# A nanobody against a helical face of a DUF4404 protein

The binder covers a helical surface on a DUF4404 family protein from Methylococcales, where nonpolar side chains lie among charged and polar ones.

Target: MIQDTIVKINALIERADRLTSEQRRQLLDLIAQLQRDIQLIETVDHEQAQSVAVLAKLASHEYLRAEQNPELIAMAEKGLALAIEDYEESHPKLYQTLQSLCIALRGLGV

Starting nanobody: QVQLQESGGGLVQPGGSLRLSCAASGTNVSTGSMGWYRQAPGKERELVASIKVSGRTNYAESVEGRFTISRDNVKNTLYLQMNSLKPEDTAMYYCRDNFFRSWGQGTQVTVSS

The two are predicted to dock like this:
């Protein structure tokens, strides 16, 4: 489940036409880091780990699609931020990776 | 683009009150963790108060009971109500969107003895 979600995020990044080579590399590196970081919570809270992965995929999808929907982007960002807000203290690397992903994705849109 | 603009600072006597405002654009104050930080001369910037997406708040021990963080989603504005001000509260106060790591330019609060 989580591994399948990570594969789908990588596919979104590989297929996105608007990305420069540098932007693509940056996003792929962040997803590789996400895969490692999410393992830290997978055995402790599998359901939450699944929610985080799905929300990261939703955010990536909404930012990378050709015709963006600003309302769906905002919902995805809020959902992800809410799902991980307690991790800032307990799992700071995971929090920071997801934070960096959203910042990188937002930089593409504007 | 994310822009945060603070206002409401000024000179106040010990024991007085001020209300700081932070108007946000390019981001929504309700969709991320927001916070107020302060920096006194020669000191590192420190967290004063934060409010999470869930609405949970956190305060520095030195201001607990005296300061209140809040937000108005309609006006897209973050607030810091500061009561019982002390000379030690003198600092430049900054609004921050913690999730997207964006800072305002700051507003000066001076509590004169």
């Amino acid at each position: 489940m989580i591994q399948d979600t990570i594969v789908k995020i990588n596919a979104l990044i590989e297929r996105a036409d608007r990305l420069t080579s540098e932007q693509r590399r940056q996003l792929l590196d962040l997803i590789a880091q996400l895969q490692r970081d999410i393992q830290l919570i997978e055995t402790v809270d599998h359901e939450q780990a699944q929610s985080v992965a799905v929300l990261a995929k939703l955010a990536s999808h909404e930012y990378l699609r050709a015709e963006q929907n600003p309302e769906l982007i905002a919902m995805a960002e809020k959902g992800l931020a809410l799902a991980i807000e307690d991790y800032e203290e307990s799992h700071p690397k995971l929090y920071q990776t997801l934070q960096s992903l959203c910042i990188a994705l937002r930089g593409l849109g504007v | 683009q994310v822009q945060l603009q603070e206002s409401g600072g000024g000179l106040v006597q010990p024991g007085g009150s001020l209300r700081l405002s932070c108007a946000a654009s390019g981001t929504n104050v309700s969709t991320g963790s927001m916070g107020w930080y302060r920096q006194a001369p020669g000191k590192e910037r420190e967290l004063v108060a934060s409010i999470k997406v869930s609405g949970r708040t956190n305060y520095a021990e030195s201001v607990e009971g005296r300061f209140t963080i809040s937000r108005d989603n309609v006006k897209n504005t973050l607030y810091l109500q500061m009561n019982s001000l002390k000379p030690e509260d003198t600092a430049m106060y900054y609004c921050r969107d913690n999730f997207f790591r964006s800072w305002g330019q700051g507003t000066q609060v001076t509590v004169s003895s």

The structures and binding effects described here are plausible, but all are computed rather than measured. Numbering runs sequentially along each chain. Replaced residues always belong to the binder, and their contact partners to the target. Each trial modifies the reference, the best design so far, and is compared with it.

## Trial 1

Aspartate goes in place of Ser30 in CDR1, glycine in place of Arg56 in CDR2, and leucine in place of Phe100 in CDR3. Ser30 grazes the target's Lys78, Arg56 forms salt bridges with Glu85 and Asp86, and Phe100 rests against Glu77, Cys102, Ile103 and Arg106.

The combination ranks higher and becomes the reference. Asp30 pairs with Lys78, Gly56 makes no lasting contact, and Leu100 keeps only Arg106, while the binder's Phe99 gains Ile84. The gains apparently outweigh the losses, though no replacement is isolated here.

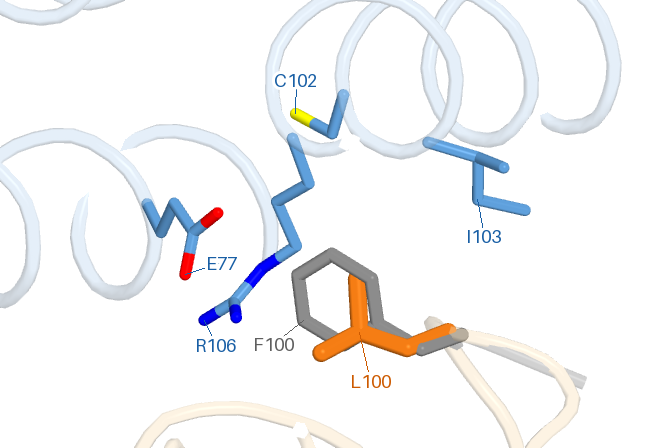
Leucine (orange) in place of Phe100 (gray), with target Glu77, Cys102, Ile103 and Arg106 (blue). Dashes in these pictures mark polar contacts in a single prediction; the description keeps to bonds found in a majority of the models.

## Trial 2

CDR3 receives tryptophan in place of Phe99, which lies against Ala81, Ile84, Tyr95, Gln99 and Cys102.

This is expected to enhance affinity and is carried forward. Trp99 keeps those partners and a backbone hydrogen bond to Gln99, and adds Glu77 and Leu98. The larger ring probably fills this largely nonpolar patch more completely.

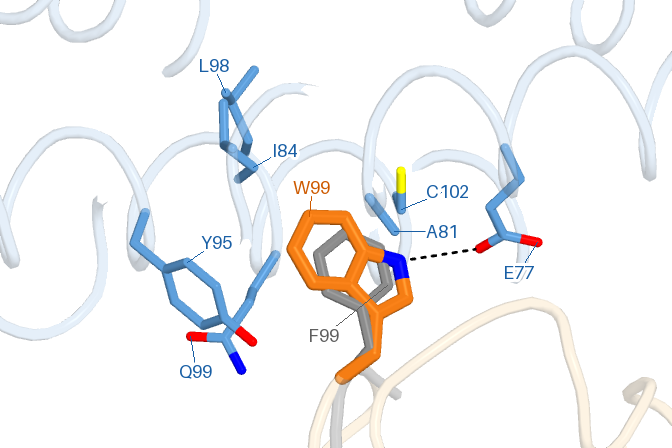
Tryptophan in place of Phe99, with target residues including Glu77, Ile84 and Leu98.

## Trial 3

Arginine goes in place of Thr27, isoleucine in place of Val53, and methionine in place of Arg101. Thr27 (CDR1) brushes Arg106, and Val53 (CDR2) contacts Lys78, Ala81, Leu82 and Glu85. Arg101 (CDR3) leans on Ile103 and hydrogen-bonds to Gln99, Ser100 and the Gln96 backbone.

The calculation disfavors this set. Arg27 pairs with Glu77 and Ile53 retains valine's partners, but Met101 only skims Gln99 and Ile103. Losing arginine's hydrogen bonds is a plausible cause.

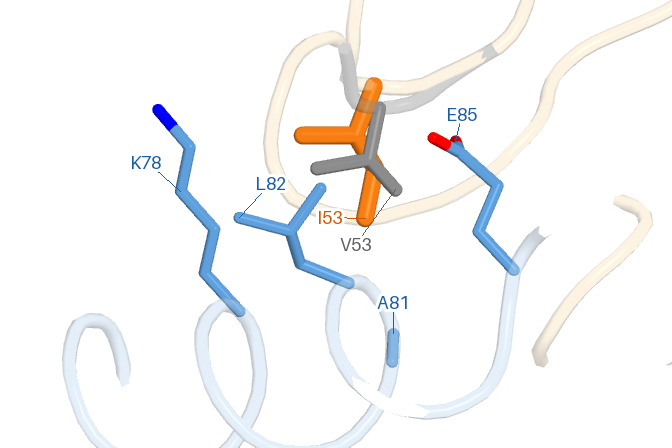
Isoleucine in place of Val53, with target Lys78, Ala81, Leu82 and Glu85.

## Trial 4

Glycine in place of Arg101 removes the side chain that reaches Gln96, Gln99, Ser100 and Ile103.

The replacement is predicted to be deleterious. Gly101 has no stable partner, and Trp99 loses Glu77. Arginine's long stem and hydrogen-bonding tip appear to help seat CDR3.

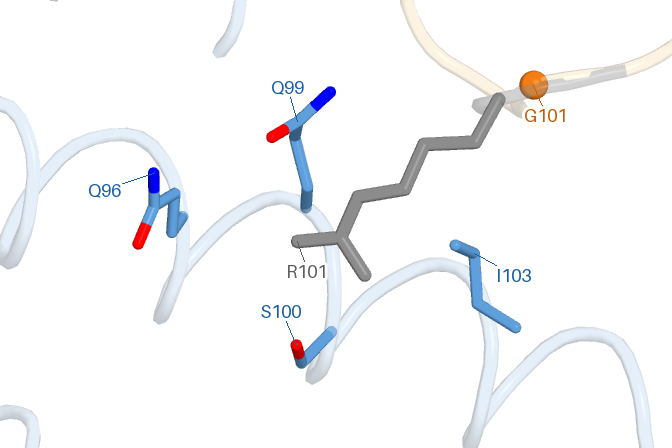
Glycine in place of Arg101, with target Gln96, Gln99, Ser100 and Ile103.

## Trial 5

This trial puts valine in place of Asn28, serine in place of Thr31, and phenylalanine in place of Trp99. In CDR1, Asn28 grazes Ala74 and Thr31 rests on Lys78; Trp99 covers the nonpolar patch.

The variant ranks lower. The CDR1 contacts persist, but Phe99 misses Glu77, Ala81 and Leu98. Together with trial 2, this points to the smaller ring.

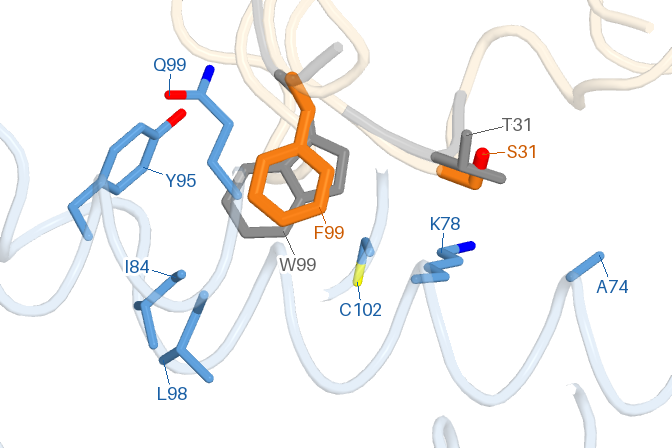
Phenylalanine in place of Trp99 and serine in place of Thr31, with target residues including Lys78 and Tyr95.

## Trial 6

Aspartate goes in place of both Thr27 and Leu100, and histidine in place of Lys52. Thr27 and Leu100 border Arg106, while Lys52 (CDR2) touches Glu85 and pairs with Asp86.

The set is expected to reduce affinity sharply. No reliable binding arrangement emerges, so contacts cannot identify the cause.

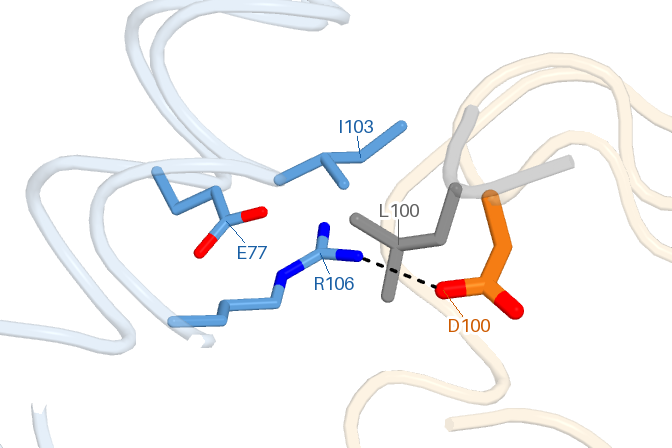
Aspartate in place of Leu100, with target Glu77, Ile103 and Arg106.

## Trial 7

Tyrosine stands in place of Thr27, leucine in place of Trp99, and histidine in place of Arg101. The old residues respectively skim Arg106, cover the nonpolar patch and hydrogen-bond around Gln99.

The calculation strongly disfavors the variant and cannot place it with confidence. Altering both major CDR3 contacts may be responsible.

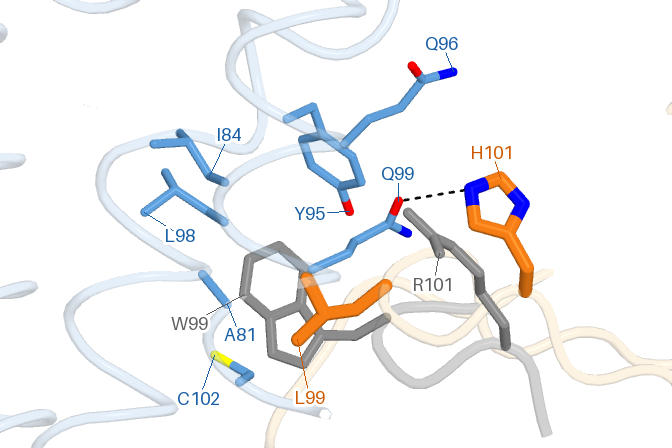
Leucine in place of Trp99 and histidine in place of Arg101, with target residues including Tyr95 and Gln99.

## Trial 8

CDR1 takes arginine in place of Thr27, glutamine in place of Thr31, and alanine in place of Ser33. Thr27 brushes Arg106, Thr31 meets Lys78, and Ser33 has no regular partner.

These replacements are predicted to be beneficial, and all enter the reference. Arg27 forms a salt bridge with Glu77, despite the like charge of nearby Arg106. Gln31 hydrogen-bonds to Glu77 and lies against Ala74 and Lys78, while Ala33 stays unengaged. Better pairing with Glu77 probably helps, but individual contributions are unresolved.

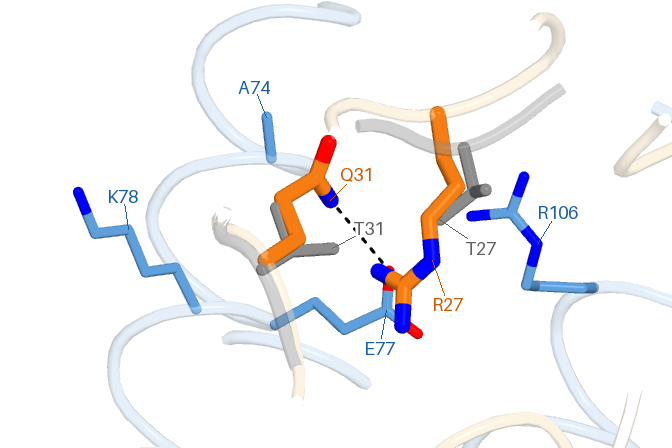
Glutamine in place of Thr31 and arginine in place of Thr27, with target Ala74, Glu77, Lys78 and Arg106.

## Trial 9

Lysine goes in place of Gly32, a CDR1 residue that just reaches Ala81.

The design ranks far lower. Lys32 finds no lasting partner, Asp30 stops packing against Lys78, and Gln31 and Trp99 lose Glu77. A long side chain here may displace the loop.

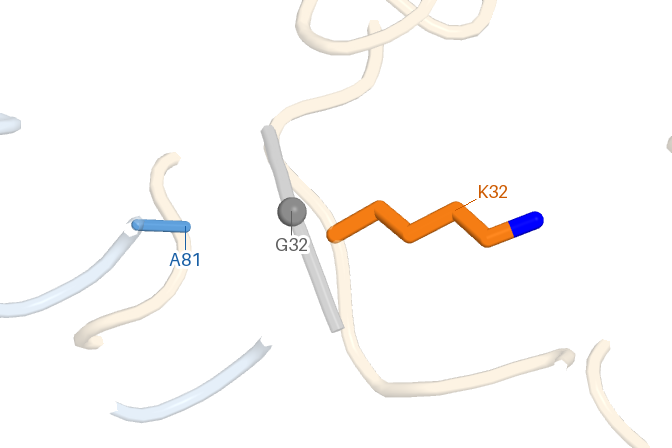
Lysine in place of Gly32, with target Ala81.

## Trial 10

Phenylalanine returns in place of Leu100, which now rests against Ile103 and Arg106.

This is expected to reduce affinity. Phe100 adds Glu77 and Cys102, and Gln31 bonds to the Ala74 backbone, but Arg27 and Trp99 lose Glu77 and Asp30 loses its packing against Lys78. The ring seems to gain contacts at its neighbors' expense.

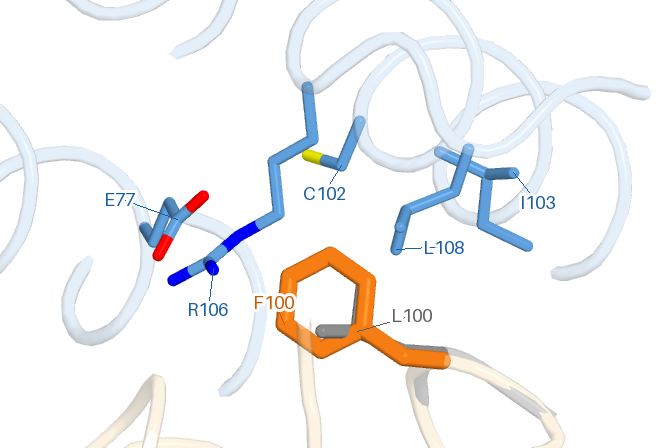
Phenylalanine in place of Leu100, with target Glu77, Cys102, Ile103, Arg106 and Leu108.

## Trial 11

Aspartate in place of Leu100 introduces a negative charge where leucine meets Ile103 and Arg106.

The change is predicted to be roughly neutral, and the reference keeps leucine. Asp100 forms a salt bridge with Arg106, while the binder's Gly26 loses its backbone hydrogen bond to that residue. The new pairing may simply offset the lost bond and packing.

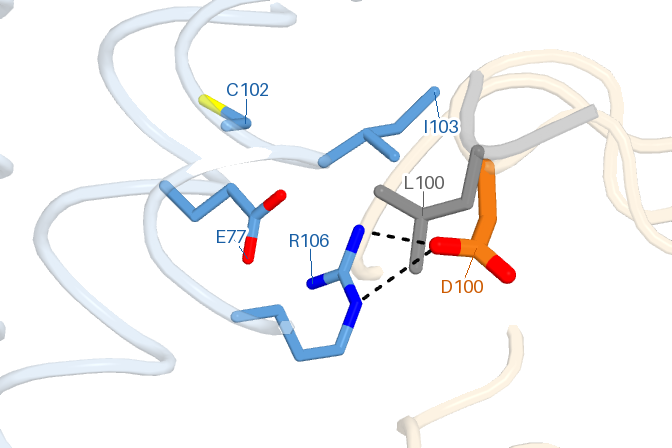
Aspartate in place of Leu100, with target Glu77, Cys102, Ile103 and Arg106.

## Trial 12

Serine goes in place of Gln31, threonine in place of Ser54, and glycine in place of Arg101. Gln31 contacts Ala74, Glu77 and Lys78; Ser54 (CDR2) hydrogen-bonds to Glu85, and Arg101 to Gln96 and Gln99.

The result is strongly disfavored by the calculation. Thr54 still bonds to Glu85, but Ser31 keeps only Lys78 and Gly101 disengages. Losses in CDR1 and CDR3 probably add up.

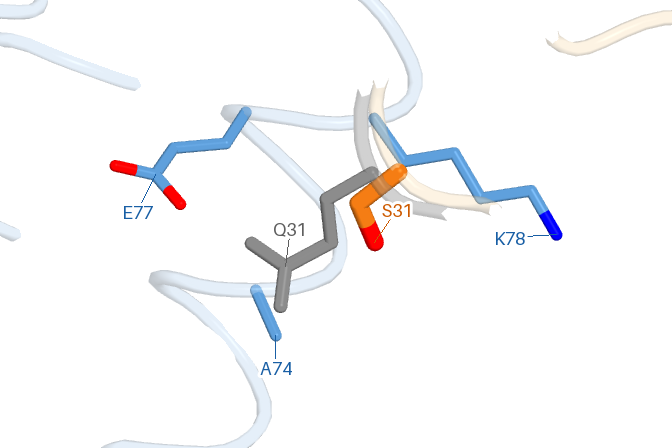
Serine in place of Gln31, with target Ala74, Glu77 and Lys78.

## Trial 13

This variant has tryptophan in place of Val53, histidine in place of Ser54, and arginine in place of Trp99. Val53 and Ser54 both bond to Glu85, and Trp99 occupies the nonpolar patch.

It ranks far lower, with no dependable model of the complex. Crowding in CDR2 and a charge on the nonpolar patch are possible, untested explanations.

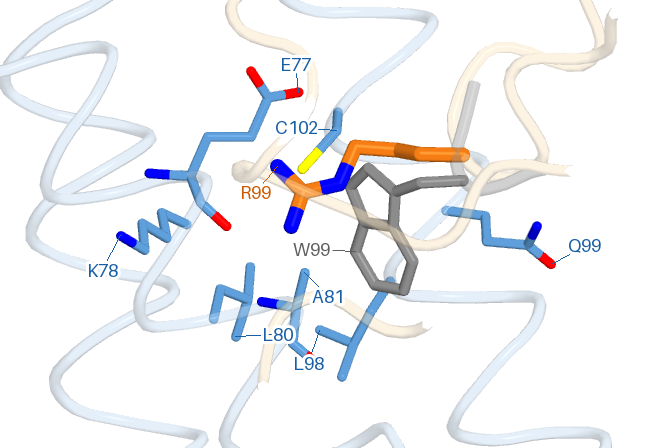
Arginine in place of Trp99, overlaid on the reference pose, with target residues including Ala81, Leu98 and Cys102.

## Trial 14

Glutamate goes in place of Asp30, arginine in place of Leu100, and histidine in place of Arg101. Asp30 pairs with Lys78, Leu100 meets Ile103 and Arg106, and Arg101 reaches Gln96, Gln99 and Ile103.

The set is predicted to be highly deleterious. Glu30 only grazes Lys78, and His101 retains just Gln99. Arg100 sits near the like-charged Arg106 and pairs with Glu77, which Arg27 and Gln31 lose. Any of these changes could contribute.

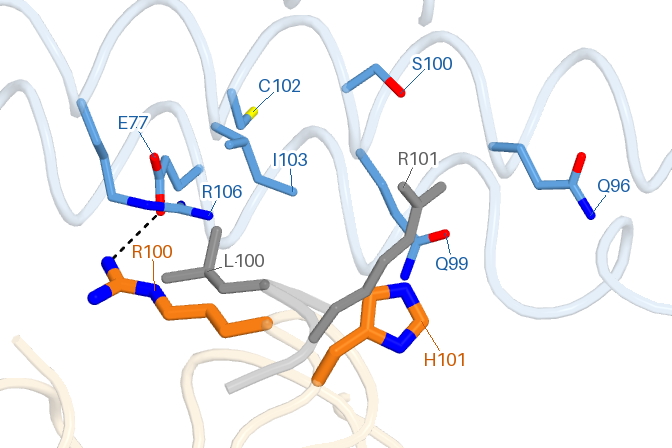
Arginine in place of Leu100 and histidine in place of Arg101, with target residues including Glu77, Gln99 and Arg106.

## Trial 15

Tyrosine stands in place of Gln31, which lies along Ala74 and Lys78 and hydrogen-bonds to Glu77.

The calculation disfavors it. Tyr31 keeps the packing without the hydrogen bond, Arg27 and Trp99 lose Glu77, and Asp30 no longer packs against Lys78. The rigid ring may disturb this polar cluster.

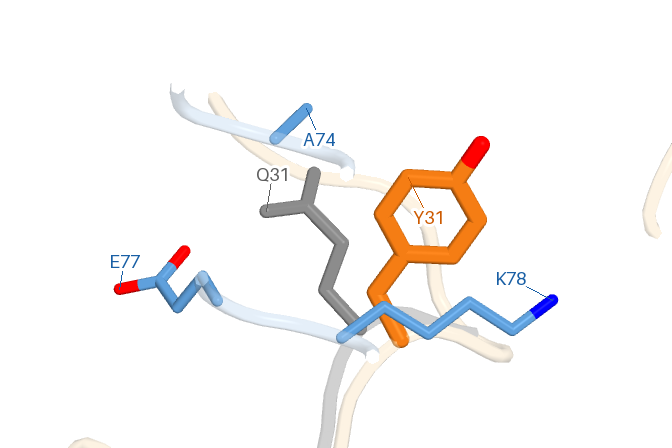
Tyrosine in place of Gln31, with target Ala74, Glu77 and Lys78.

## Trial 16

Arginine goes in place of Gly26, asparagine in place of Asp30, and serine in place of Arg101. The Gly26 backbone (CDR1) bonds to Arg106, Asp30 pairs with Lys78, and Arg101 bonds to Gln96 and Gln99.

Together they are expected to reduce affinity. Arg26 preserves the backbone bond, but Asn30 touches Lys78 without a salt bridge and Ser101 scarcely reaches Gln99. The missing polar interactions are the likely cost.

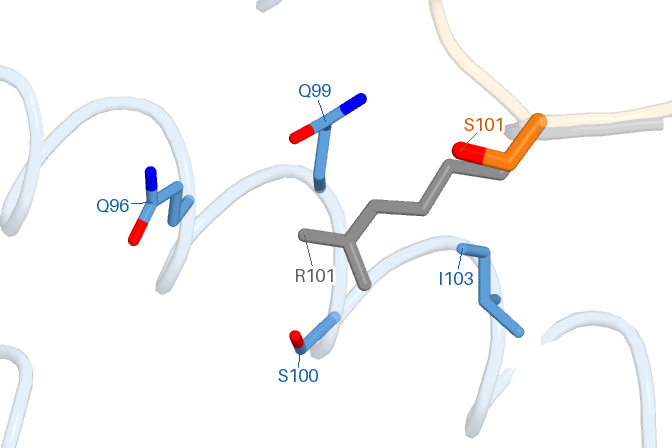
Serine in place of Arg101, with target Gln96, Gln99, Ser100 and Ile103.

## What the predictions favor

The best design is that of trial 8, which ranks far higher than the start. It carries the new residues Arg27, Asp30, Gln31, Ala33, Gly56, Trp99 and Leu100.

Final nanobody: QVQLQESGGGLVQPGGSLRLSCAASGRNVDQGAMGWYRQAPGKERELVASIKVSGGTNYAESVEGRFTISRDNVKNTLYLQMNSLKPEDTAMYYCRDNWLRSWGQGTQVTVSS

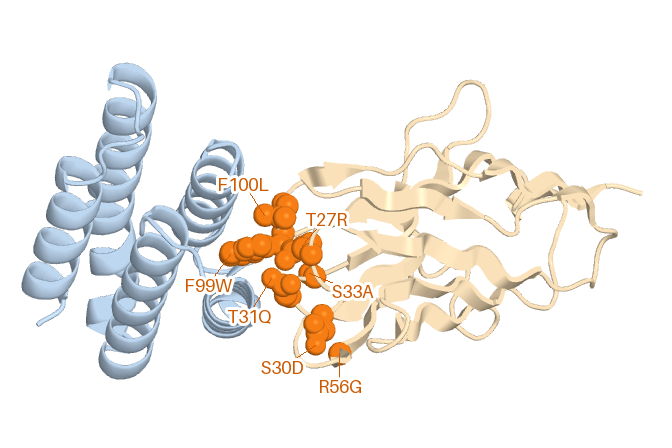
The final complex, with the target pale blue, the binder pale orange and the replaced side chains as orange spheres.

In CDR3, the predictions favor a large aromatic, Trp99, on the target's nonpolar patch, and a long hydrogen-bond donor, Arg101, beside Gln96 and Gln99. Binder position 100 accepts leucine or aspartate better than phenylalanine.

In CDR1, the favored design has Asp30 opposite the target's Lys78, with Arg27 and Gln31 around its Glu77, although each arrived in a combination. In CDR2, Lys52, Val53 and Ser54 supply a positive charge, compact packing and hydrogen bonds around the target's Leu82, Glu85 and Asp86; none is tested alone.

The calculations argue against shrinking the binder's Trp99, trimming Arg101, or putting tyrosine at position 31 or lysine at 32. An added contact is best judged together with those its neighbors lose.